The target is a DUF190 domain-containing protein from Halodesulfovibrio, and the binder is an antibody Fv made of a VH and a VL chain. Residues are counted sequentially along each chain.

Target sequence: MHNLQGPTQRLSIYISEKDQFNGQSLYEVIIEQAKNSDLAGVSVFRGLYSYGRDKKIHSMGVLRISEDLPLLIQIIDTKENIQSFIPKLAQFAADALILQEDVTVILPASKSE

Starting design, VH then VL: VH: QVQLLESGAVLARPGTSVKISCKASGFTSTNGKNHWVKQRPGQGLEWIGGNRRSDGKPMYDPKFQGRVTITADTSTSTVFMELSSLRSEDTAVYYCARGQMSDLEYWGQGTLVTVSS VL: DIQMTQSPSSLSASVGDRVTITCKASQDIRNHVSWYQQKPEKAPKSLIYYAALYGDGVPSRFSGSGSGTDYTLTISSLQPEDFATYYCLQDRDTPYTFGGGTKVEIK

In silico complex, binder last:
Amino acid sequence: MHNLQGPTQRLSIYISEKDQFNGQSLYEVIIEQAKNSDLAGVSVFRGLYSYGRDKKIHSMGVLRISEDLPLLIQIIDTKENIQSFIPKLAQFAADALILQEDVTVILPASKSE
Amino acid sequence: QVQLLESGAVLARPGTSVKISCKASGFTSTNGKNHWVKQRPGQGLEWIGGNRRSDGKPMYDPKFQGRVTITADTSTSTVFMELSSLRSEDTAVYYCARGQMSDLEYWGQGTLVTVSS
Amino acid sequence: DIQMTQSPSSLSASVGDRVTITCKASQDIRNHVSWYQQKPEKAPKSLIYYAALYGDGVPSRFSGSGSGTDYTLTISSLQPEDFATYYCLQDRDTPYTFGGGTKVEIK
Repeated sequence: MHNLQGPTQRLSIYISEKDQFNGQSLYEVIIEQAKNSDLAGVSVFRGLYSYGRDKKIHSMGVLRISEDLPLLIQIIDTKENIQSFIPKLAQFAADALILQEDVTVILPASKSE
Repeated sequence: QVQLLESGAVLARPGTSVKISCKASGFTSTNGKNHWVKQRPGQGLEWIGGNRRSDGKPMYDPKFQGRVTITADTSTSTVFMELSSLRSEDTAVYYCARGQMSDLEYWGQGTLVTVSS
Repeated sequence: DIQMTQSPSSLSASVGDRVTITCKASQDIRNHVSWYQQKPEKAPKSLIYYAALYGDGVPSRFSGSGSGTDYTLTISSLQPEDFATYYCLQDRDTPYTFGGGTKVEIK
């Protein structure tokens, strides 16, 4: 993990599991682009239920009509790195709800100067 | 207004070394990679290598490994490429490139290296 | 090493024509391809990255497409300023490798 000194932000990206960009799953695109940008790390979480602007419930179901499951992707890095990534993210994830938050990293306690 | 400014043209003798600089300005991100690209007169583009900015780790095309050294001075935002044991086929324009969070997004103006026999 | 086979090596077209340039990778590069425009005696300019994302200030007539091993740069309506040489680059694995280039000449 990079030394996270100075102002730090959390980026939260809400997509569905079935979302795609150019023939590839959107969550994979986000992970690859974050890695290529040398961001400190990415965490992906699966939701059980959601609805958004379409007011349609997205959930895991027996009938497979709800296989469009919600995902939350979180990235934590310095403010500079998060802010530089956002324009790139906006190009391939334009329909996603994207939030940023200021955070304070408690651990790991870096020995950086 | 991001910019990459390379050092001036060089005339060199075979068997010597050359060191080219590339000064970056206007970039806000410290992450990503720097790259160097060769172009011989009338020829296509050829990737030489680069370095990861976060830790300076270099990477090279095997065709150039052993003759090329890429280094950086983070305090001046300057990347260097040194090419040793020069020969006539090293006559080329050498470009530096980088992006804010991605690879070869922005390019320097190019540095002509002429190796005279 | 991943090899990039770019075609055609040259073409002539008229203003307003649709121009298509292709690159074929020797293995799956998962959209890790970018496209560059280079005019004579100038540095290359980034057009497209990650197969289909736009570089800074790139006109909308340029577009990238493809997946897997086969990728395409399209100019939907060729303009006089589009006379240039175009290159693809794979950045999936080091060493990064360019295609051989496509010289576009306007009739």

Every structure and every outcome below is a prediction model's reading of the interface, not a laboratory result. In the modelled starting pose, VH leans on target residues 36 to 38 and 81: Ser29 and Asn31 in CDR-H1 hydrogen-bond to target Asn81, and Ser54 in CDR-H2 does so to target Asp38. VL covers a mixed surface. Its Arg30 forms salt bridges with target Glu28 and Glu32, while Tyr50 and Leu53 rest against target Phe21. Each round mutates the working design, which changes only when a round improves on it.

Problem: VH Lys57Glu/Gln100Thr/Met101Ile and VL Arg92Lys are made together. Lys57 (CDR-H2) and Gln100 (CDR-H3) have no lasting target contact, Met101 (CDR-H3) only brushes target Ser84 and Lys88, and Arg92 (CDR-L3) grazes target Glu32. Does the set matter?

Solution: The calculation is neutral, so the working design stays as it was. Ile101 now lies against target Lys88 and its backbone hydrogen-bonds there, but the other three new residues hold nothing steadily. Mutations at positions that do little may well change little.

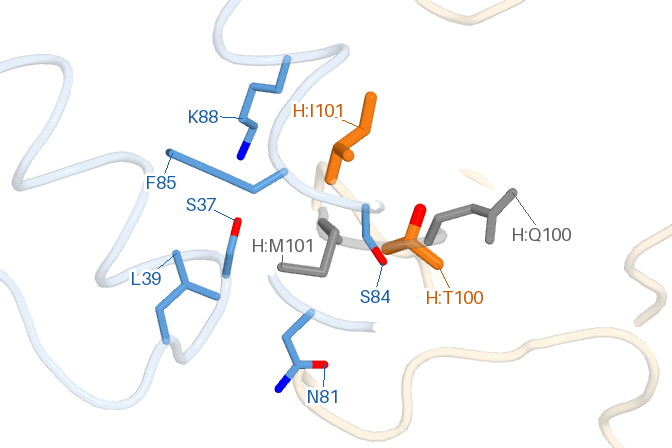
VH Met101Ile and Gln100Thr near target Ser84, Phe85 and Lys88, with old side chains gray, new ones orange and target residues blue. Dashes in these pictures mark polar contacts in a single prediction; only those that persist from model to model count as bonds in the text.

Problem: VH Lys33Arg is tried alone. Lys33, in CDR-H1, comes only loosely near target Asn36. What does arginine add?

Solution: Again there is no real change, and Lys33 stays. Arg33 does hydrogen-bond to target Asn36, through both its side chain and its backbone. Both residues are positively charged, so the swap is a mild one, and the extra bonds do not register in the prediction.

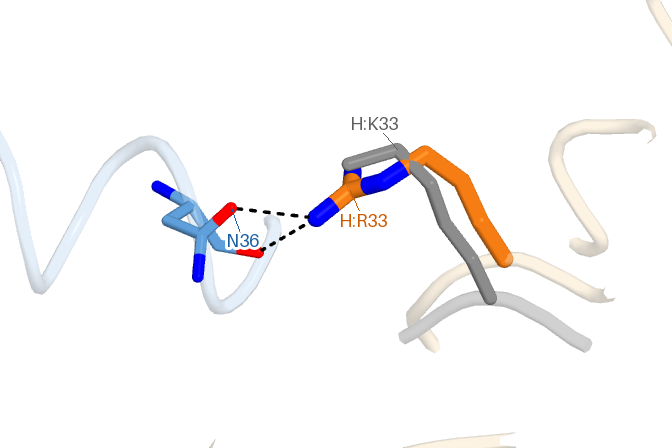
VH Lys33Arg beside target Asn36.

Problem: VL Arg30Gln/Tyr50Gln touches two busy positions. Arg30 (CDR-L1) pairs with target Glu28 and Glu32. Tyr50 (CDR-L2) lies against target Phe21, Val29 and Gln33 and hydrogen-bonds to target Gln24 and Glu32. Can glutamine stand in for both?

Solution: This pair is strongly disfavored by the calculation, and neither mutation is kept. The model no longer places the antibody with confidence, so no new contacts can be read. A likely contributor is the lost positive charge opposite two glutamates, though the round cannot separate the two positions.

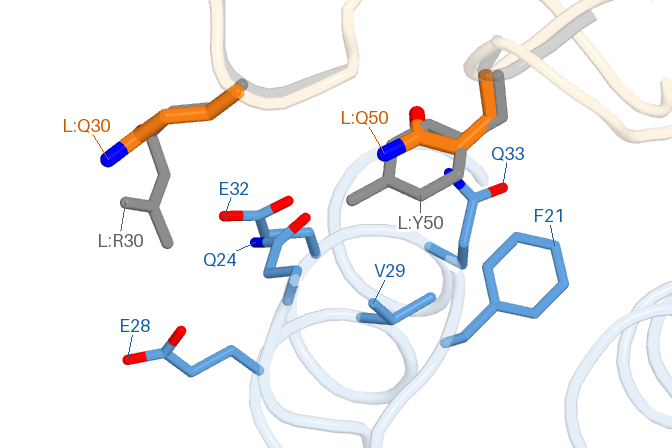
VL Tyr50Gln and Arg30Gln near target Phe21, Glu28 and Glu32.

Problem: VH Ser29Gly/Thr30Asn/Lys33Arg/Met101Thr reworks CDR-H1 and one CDR-H3 residue. Ser29 hydrogen-bonds to target Asn81, Thr30 skims target Glu80 and Asn81, and Lys33 and Met101 make only the light contacts already described. Is Ser29's bond worth giving up?

Solution: The set is favored, and all four mutations enter the working design. Asn30 now hydrogen-bonds to target Asn81 by side chain and backbone, Arg33 forms a salt bridge with target Asp38, and Thr101 lies against target Phe85 and Lys88. Opposite charges at Arg33 and Asp38 may help, but arginine alone brought no gain a round or two earlier, so the credit remains shared.

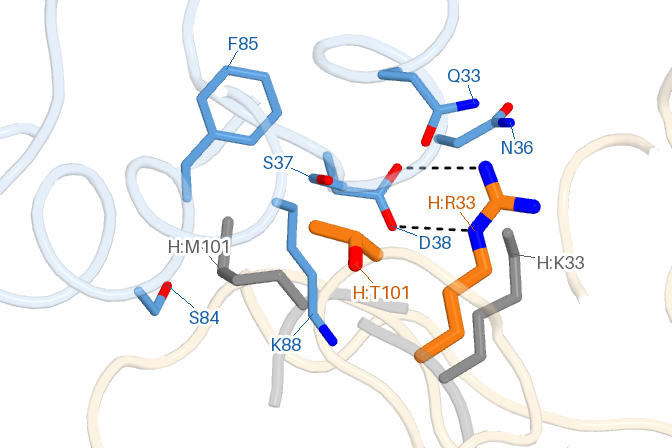
VH Met101Thr and Lys33Arg near target Asp38, Phe85 and Lys88.

Problem: VH Asn30Ser joins VL Tyr49Lys/Leu53Phe/Tyr54Asp. Asn30 holds target Asn81. Tyr49, a framework residue, hydrogen-bonds to target Gln91, as does the backbone of Tyr54 in CDR-L2. Leu53, also in CDR-L2, sits against target Phe21, Gln91 and Phe92. How much change does this edge tolerate?

Solution: The calculation disfavors the set heavily, and the working design is unchanged. Confidence in the pose is lost, so the new contacts are unknown. Lys49 would bring a positive charge close to target Lys88, which is one plausible cost among four mutations.

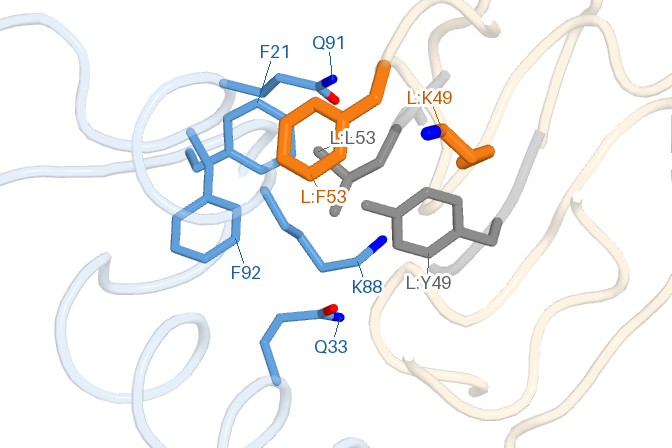
VL Leu53Phe and Tyr49Lys near target Phe21, Lys88 and Phe92.

Problem: VH Gly32Glu is combined with VL Asn31Gly/Tyr50Phe/Tyr54Phe. Gly32 (CDR-H1) shares a backbone-to-backbone hydrogen bond with target Ser37. Asn31 (CDR-L1) hydrogen-bonds to target Gln24, Tyr50 to target Gln24 and Glu32, and the Tyr54 backbone to target Gln91. What happens when all four change?

Solution: Once more the verdict is strongly unfavorable, with no trustworthy placement to examine, and nothing is carried forward. Glu32 puts a large charged side chain where glycine had none, which could crowd the contact with Ser37. That is only a guess, since the mutations came together.

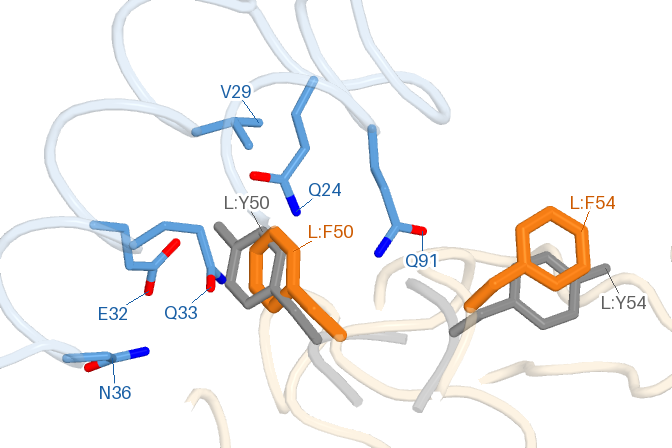
VL Tyr50Phe and Tyr54Phe near target Gln24, Glu32 and Gln91.

Problem: VH Arg33Tyr/VL Tyr49Phe removes the Arg33 salt bridge to target Asp38 and the hydroxyl of Tyr49, whose side chain bonds to target Gln91. Are these two contacts essential?

Solution: The calculation sees no meaningful difference, and the working design keeps Arg33 and Tyr49. Tyr33 only nears target Asn36, and Phe49 has no lasting contact. Elsewhere, VH Thr101 shifts from target Phe85 towards Asn36 and Ser37, and VL Asn31 bonds to target Asn22. Such gains may offset the losses.

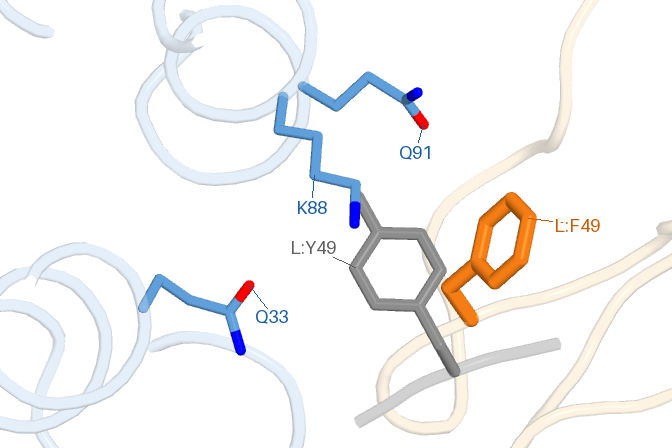
VL Tyr49Phe near target Lys88 and Gln91.

Problem: VH Ser54Thr/VL Tyr50Leu pairs a small change with a larger one. Ser54 (CDR-H2) rests on target His2. Tyr50 hydrogen-bonds to target Gln24 and Glu32 and touches Val29 and Gln33. Can leucine replace an aromatic residue that also forms hydrogen bonds?

Solution: The pair is favored by the calculation, and both mutations join the working design. Thr54 keeps its place on His2. Leu50 gives up the hydrogen bonds and settles against target Phe21, Gln33 and Phe92. A greasy side chain suits two phenylalanines, which probably helps, though Ser54Thr was not tested apart.

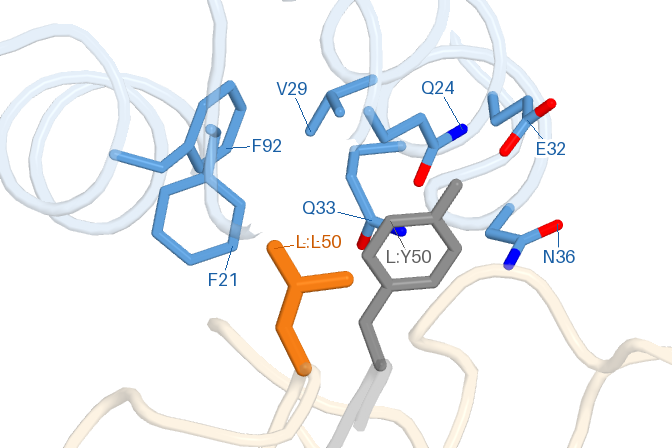
VL Tyr50Leu near target Phe21, Gln33 and Phe92.

Problem: VH Gly29Tyr/Asn31Ser/Arg33Asn comes with VL Leu53Ile. Gly29 lightly touches target Glu80 and Asn81. Asn31 bonds to target Ser37, Asn81 and Ser84, Arg33 pairs with target Asp38, and Leu53 covers target Phe21, Gln91 and Phe92. Does a bulkier residue 29 compensate for trimming its neighbors?

Solution: No; the set is strongly disfavored, and the working design stands. Tyr29 reaches target Gln83 and Ser84, and VH Arg52 takes up a salt bridge with Asp38. However, Ser31 keeps only its bond to Ser84, Asn33 holds nothing, and Asn30 loses its bonds to Asn81. Ile53 repeats leucine's contacts. The large Tyr29 may push the loop out of place.

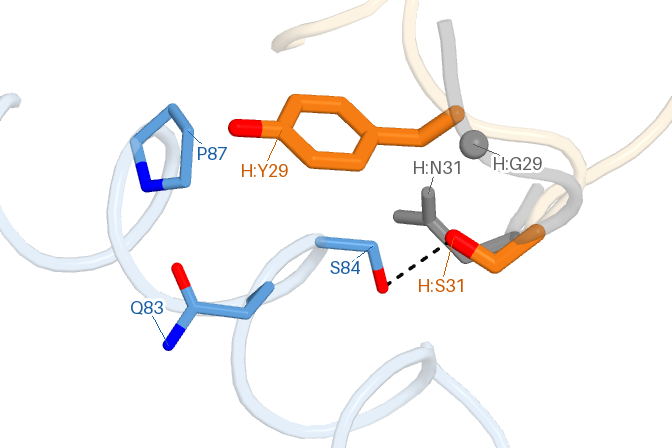
VH Asn31Ser and Gly29Tyr near target Gln83 and Ser84, with the old binder laid onto the new pose.

Problem: VH Gln100Thr returns, now alone and in a changed background. Gln100, in CDR-H3, has only a glancing contact with target Ser84. Does a smaller residue matter here?

Solution: This time it is favored, and because it stands alone, the gain belongs to this mutation. Thr100 enters the working design. Its backbone hydrogen-bonds to target Ser37, neighboring Thr101 regains target Phe85, and Ser102 bonds to target Asn36. The shorter side chain may let the loop sit more comfortably.

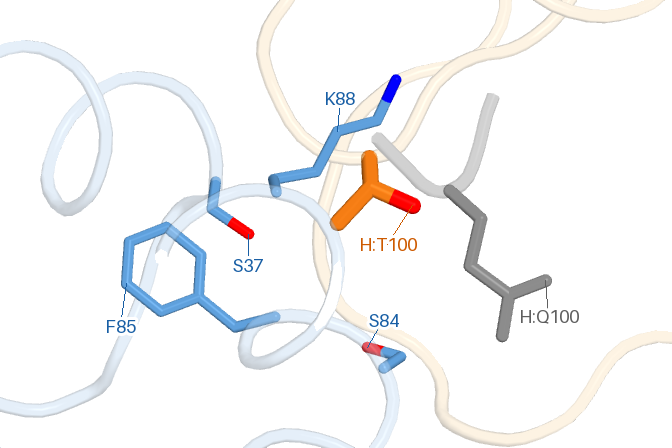
VH Gln100Thr near target Ser37, Ser84 and Phe85.

Problem: VH Gly29Thr/Arg52Asn/Ser102Thr/Glu105Asp spans all three heavy-chain loops. Gly29 makes slight contact with target Glu80 and Asn81, Arg52 (CDR-H2) lies on target Asp38, Ser102 bonds to target Asn36, and Glu105 (CDR-H3) forms a salt bridge with target Lys88. Are these conservative swaps harmless?

Solution: Together they are strongly disfavored, and none is retained. Thr29 leans on Glu80, and Asn52 gains a hydrogen bond to Asp38, but Thr102 and Asp105 touch nothing steadily, and Asn30 trades Asn81 for Glu80. Aspartate carries the same charge as glutamate on a shorter side chain, so it may fall short of Lys88.

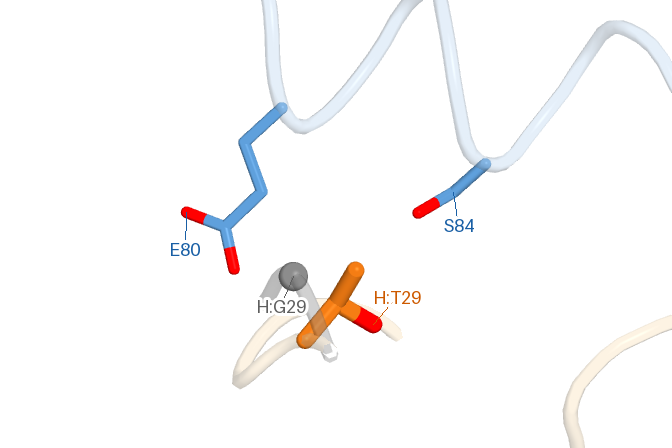
VH Gly29Thr near target Glu80 and Ser84, with the old binder laid onto the new pose.

Problem: VH Arg52Ser/Ser102Asn and VL Asn31Tyr/Arg92Tyr are made together. Arg52 and Ser102 contact target Asp38 and Asn36 as before. VL Asn31 bonds to target Asn22 and Gln24, and Arg92 now forms a salt bridge with target Glu32. Can polar and aromatic contacts replace these?

Solution: The combination is disfavored, less severely than the round before, and the working design does not change. Ser52 bonds to Asp38, Asn102 stays against Asn36, and Tyr31 meets target Gln24, Val29 and Glu32. Tyr92 finds no stable partner. Losing Arg92's positive charge opposite Glu32 is a reasonable suspect.

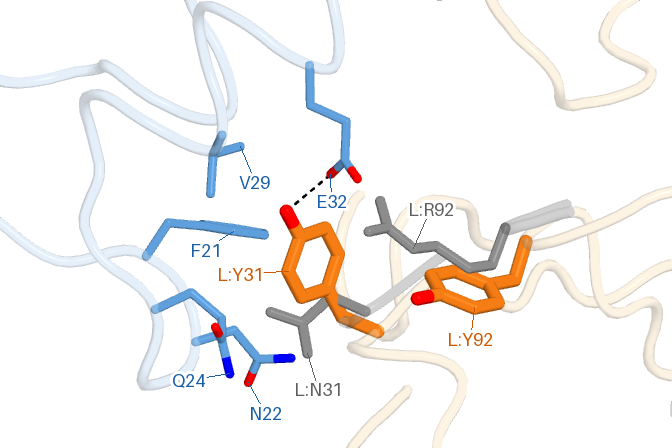
VL Asn31Tyr and Arg92Tyr near target Asn22, Gln24 and Glu32.

Problem: VH Ser102Leu is tested alone. Ser102 both hydrogen-bonds to target Asn36 and rests against it. Is that bond needed?

Solution: The outcome is level, and Ser102 remains. Leu102 still lies on Asn36 but, having a nonpolar side chain, cannot hydrogen-bond through it; Thr101 also loses Phe85. The prediction appears to place little weight on the Asn36 bond.

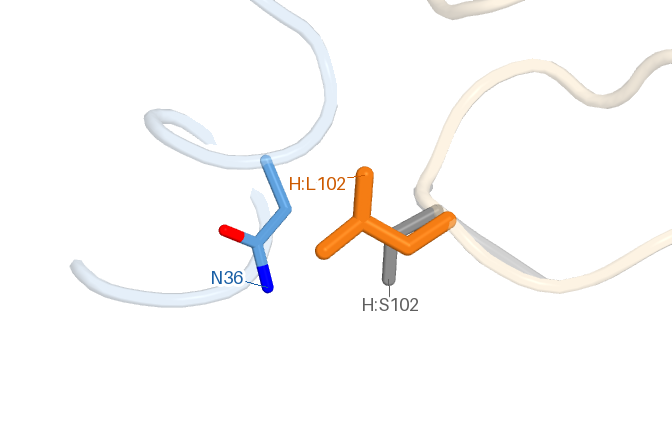
VH Ser102Leu beside target Asn36.

Problem: VL Arg30Leu isolates a position seen earlier only in company. Arg30 forms salt bridges with target Glu28 and Glu32 and lies along Gln24. What if its charge goes but some bulk stays?

Solution: The mutation is disfavored, and Arg30 is kept. Leu30 merely skirts Gln24 and Glu32. A neutral, greasy side chain cannot pair with two glutamates, which probably explains the drop.

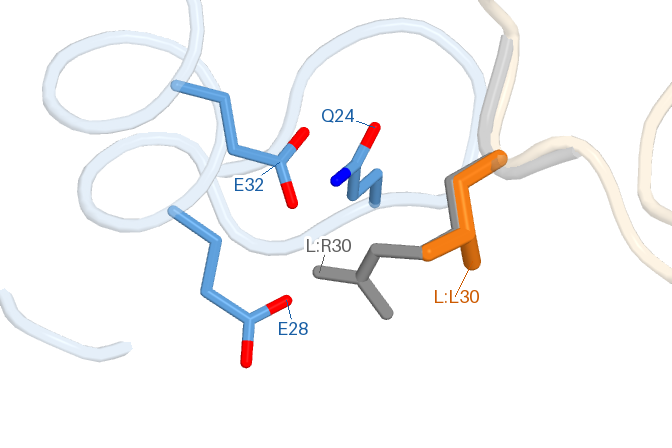
VL Arg30Leu near target Gln24, Glu28 and Glu32.

Problem: VH Thr101Asp/VL Leu50Ser makes two contact residues more polar. Thr101 touches target Phe85 and Lys88, and Leu50 covers target Phe21, Gln33 and Phe92. Does a new charge near Lys88 pay for lost grease?

Solution: The calculation strongly disfavors the pair, and both are dropped. Asp101 does form a salt bridge with Lys88, but VH Asp103 loses its own. Ser50 hydrogen-bonds to Gln33 and leaves both phenylalanines. Small and polar, serine is a poor match for them, though the two mutations cannot be told apart.

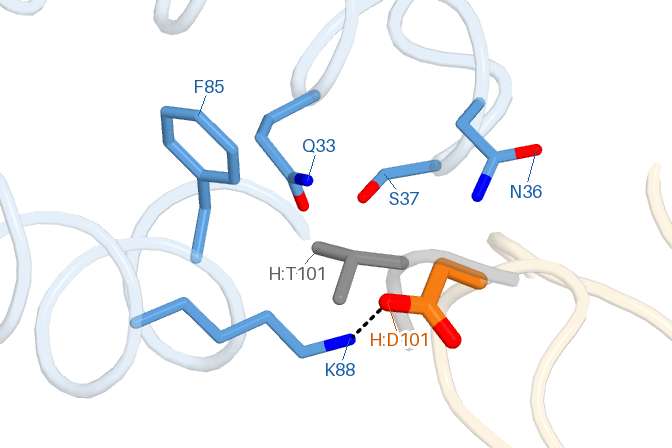
VH Thr101Asp near target Asn36, Ser37, Phe85 and Lys88.

The best design overall is therefore the one reached with VH Gln100Thr. It carries VH Ser29Gly/Thr30Asn/Lys33Arg/Ser54Thr/Gln100Thr/Met101Thr and VL Tyr50Leu, and the calculation favors it by a large margin over the start.

Final design, VH then VL: VH: QVQLLESGAVLARPGTSVKISCKASGFTGNNGRNHWVKQRPGQGLEWIGGNRRTDGKPMYDPKFQGRVTITADTSTSTVFMELSSLRSEDTAVYYCARGTTSDLEYWGQGTLVTVSS VL: DIQMTQSPSSLSASVGDRVTITCKASQDIRNHVSWYQQKPEKAPKSLIYLAALYGDGVPSRFSGSGSGTDYTLTISSLQPEDFATYYCLQDRDTPYTFGGGTKVEIK

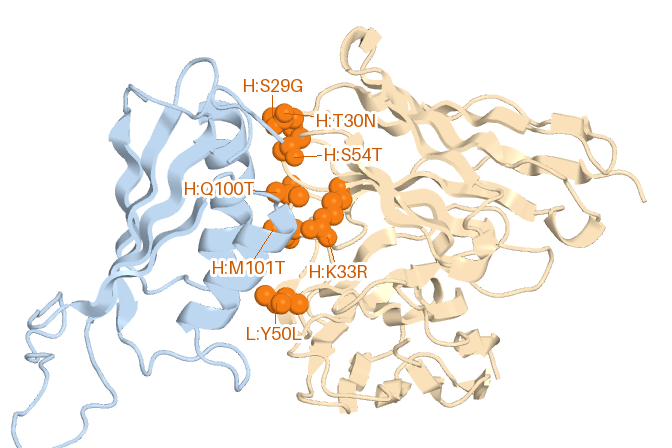
The whole final complex, with the target pale blue, the binder pale orange and the side chains that differ from the start as orange spheres.

What does this target want from a binder? The predictions favor matching each patch with its own chemistry. Opposite target Glu28 and Glu32, VL position 30 needs a positive charge; this is the clearest lesson, because leucine alone costs the design. Opposite target Phe21 and Phe92, VL 50 and 53 suit greasy side chains. Leu50 arrives in a favored pair, and polar replacements at 50 appear only in disfavored ones.

On the heavy chain, CDR-H1 works through Asn30, Asn31 and Gly32 along target Ser37 and Asn81. Gly29 is best left small, as both larger replacements sit in strongly disfavored sets. Arg33 can pair with target Asp38, yet its loss alongside another mutation proves neutral. In CDR-H3, a small Thr100 helps on its own, position 102 tolerates leucine, and Asp103 and Glu105 supply negative charge for target Lys88. The things to avoid are removing charge that faces the glutamates, putting polar groups against the phenylalanines, and adding bulk to the tight CDR-H1 turn, the latter two with the doubt that bundled mutations leave.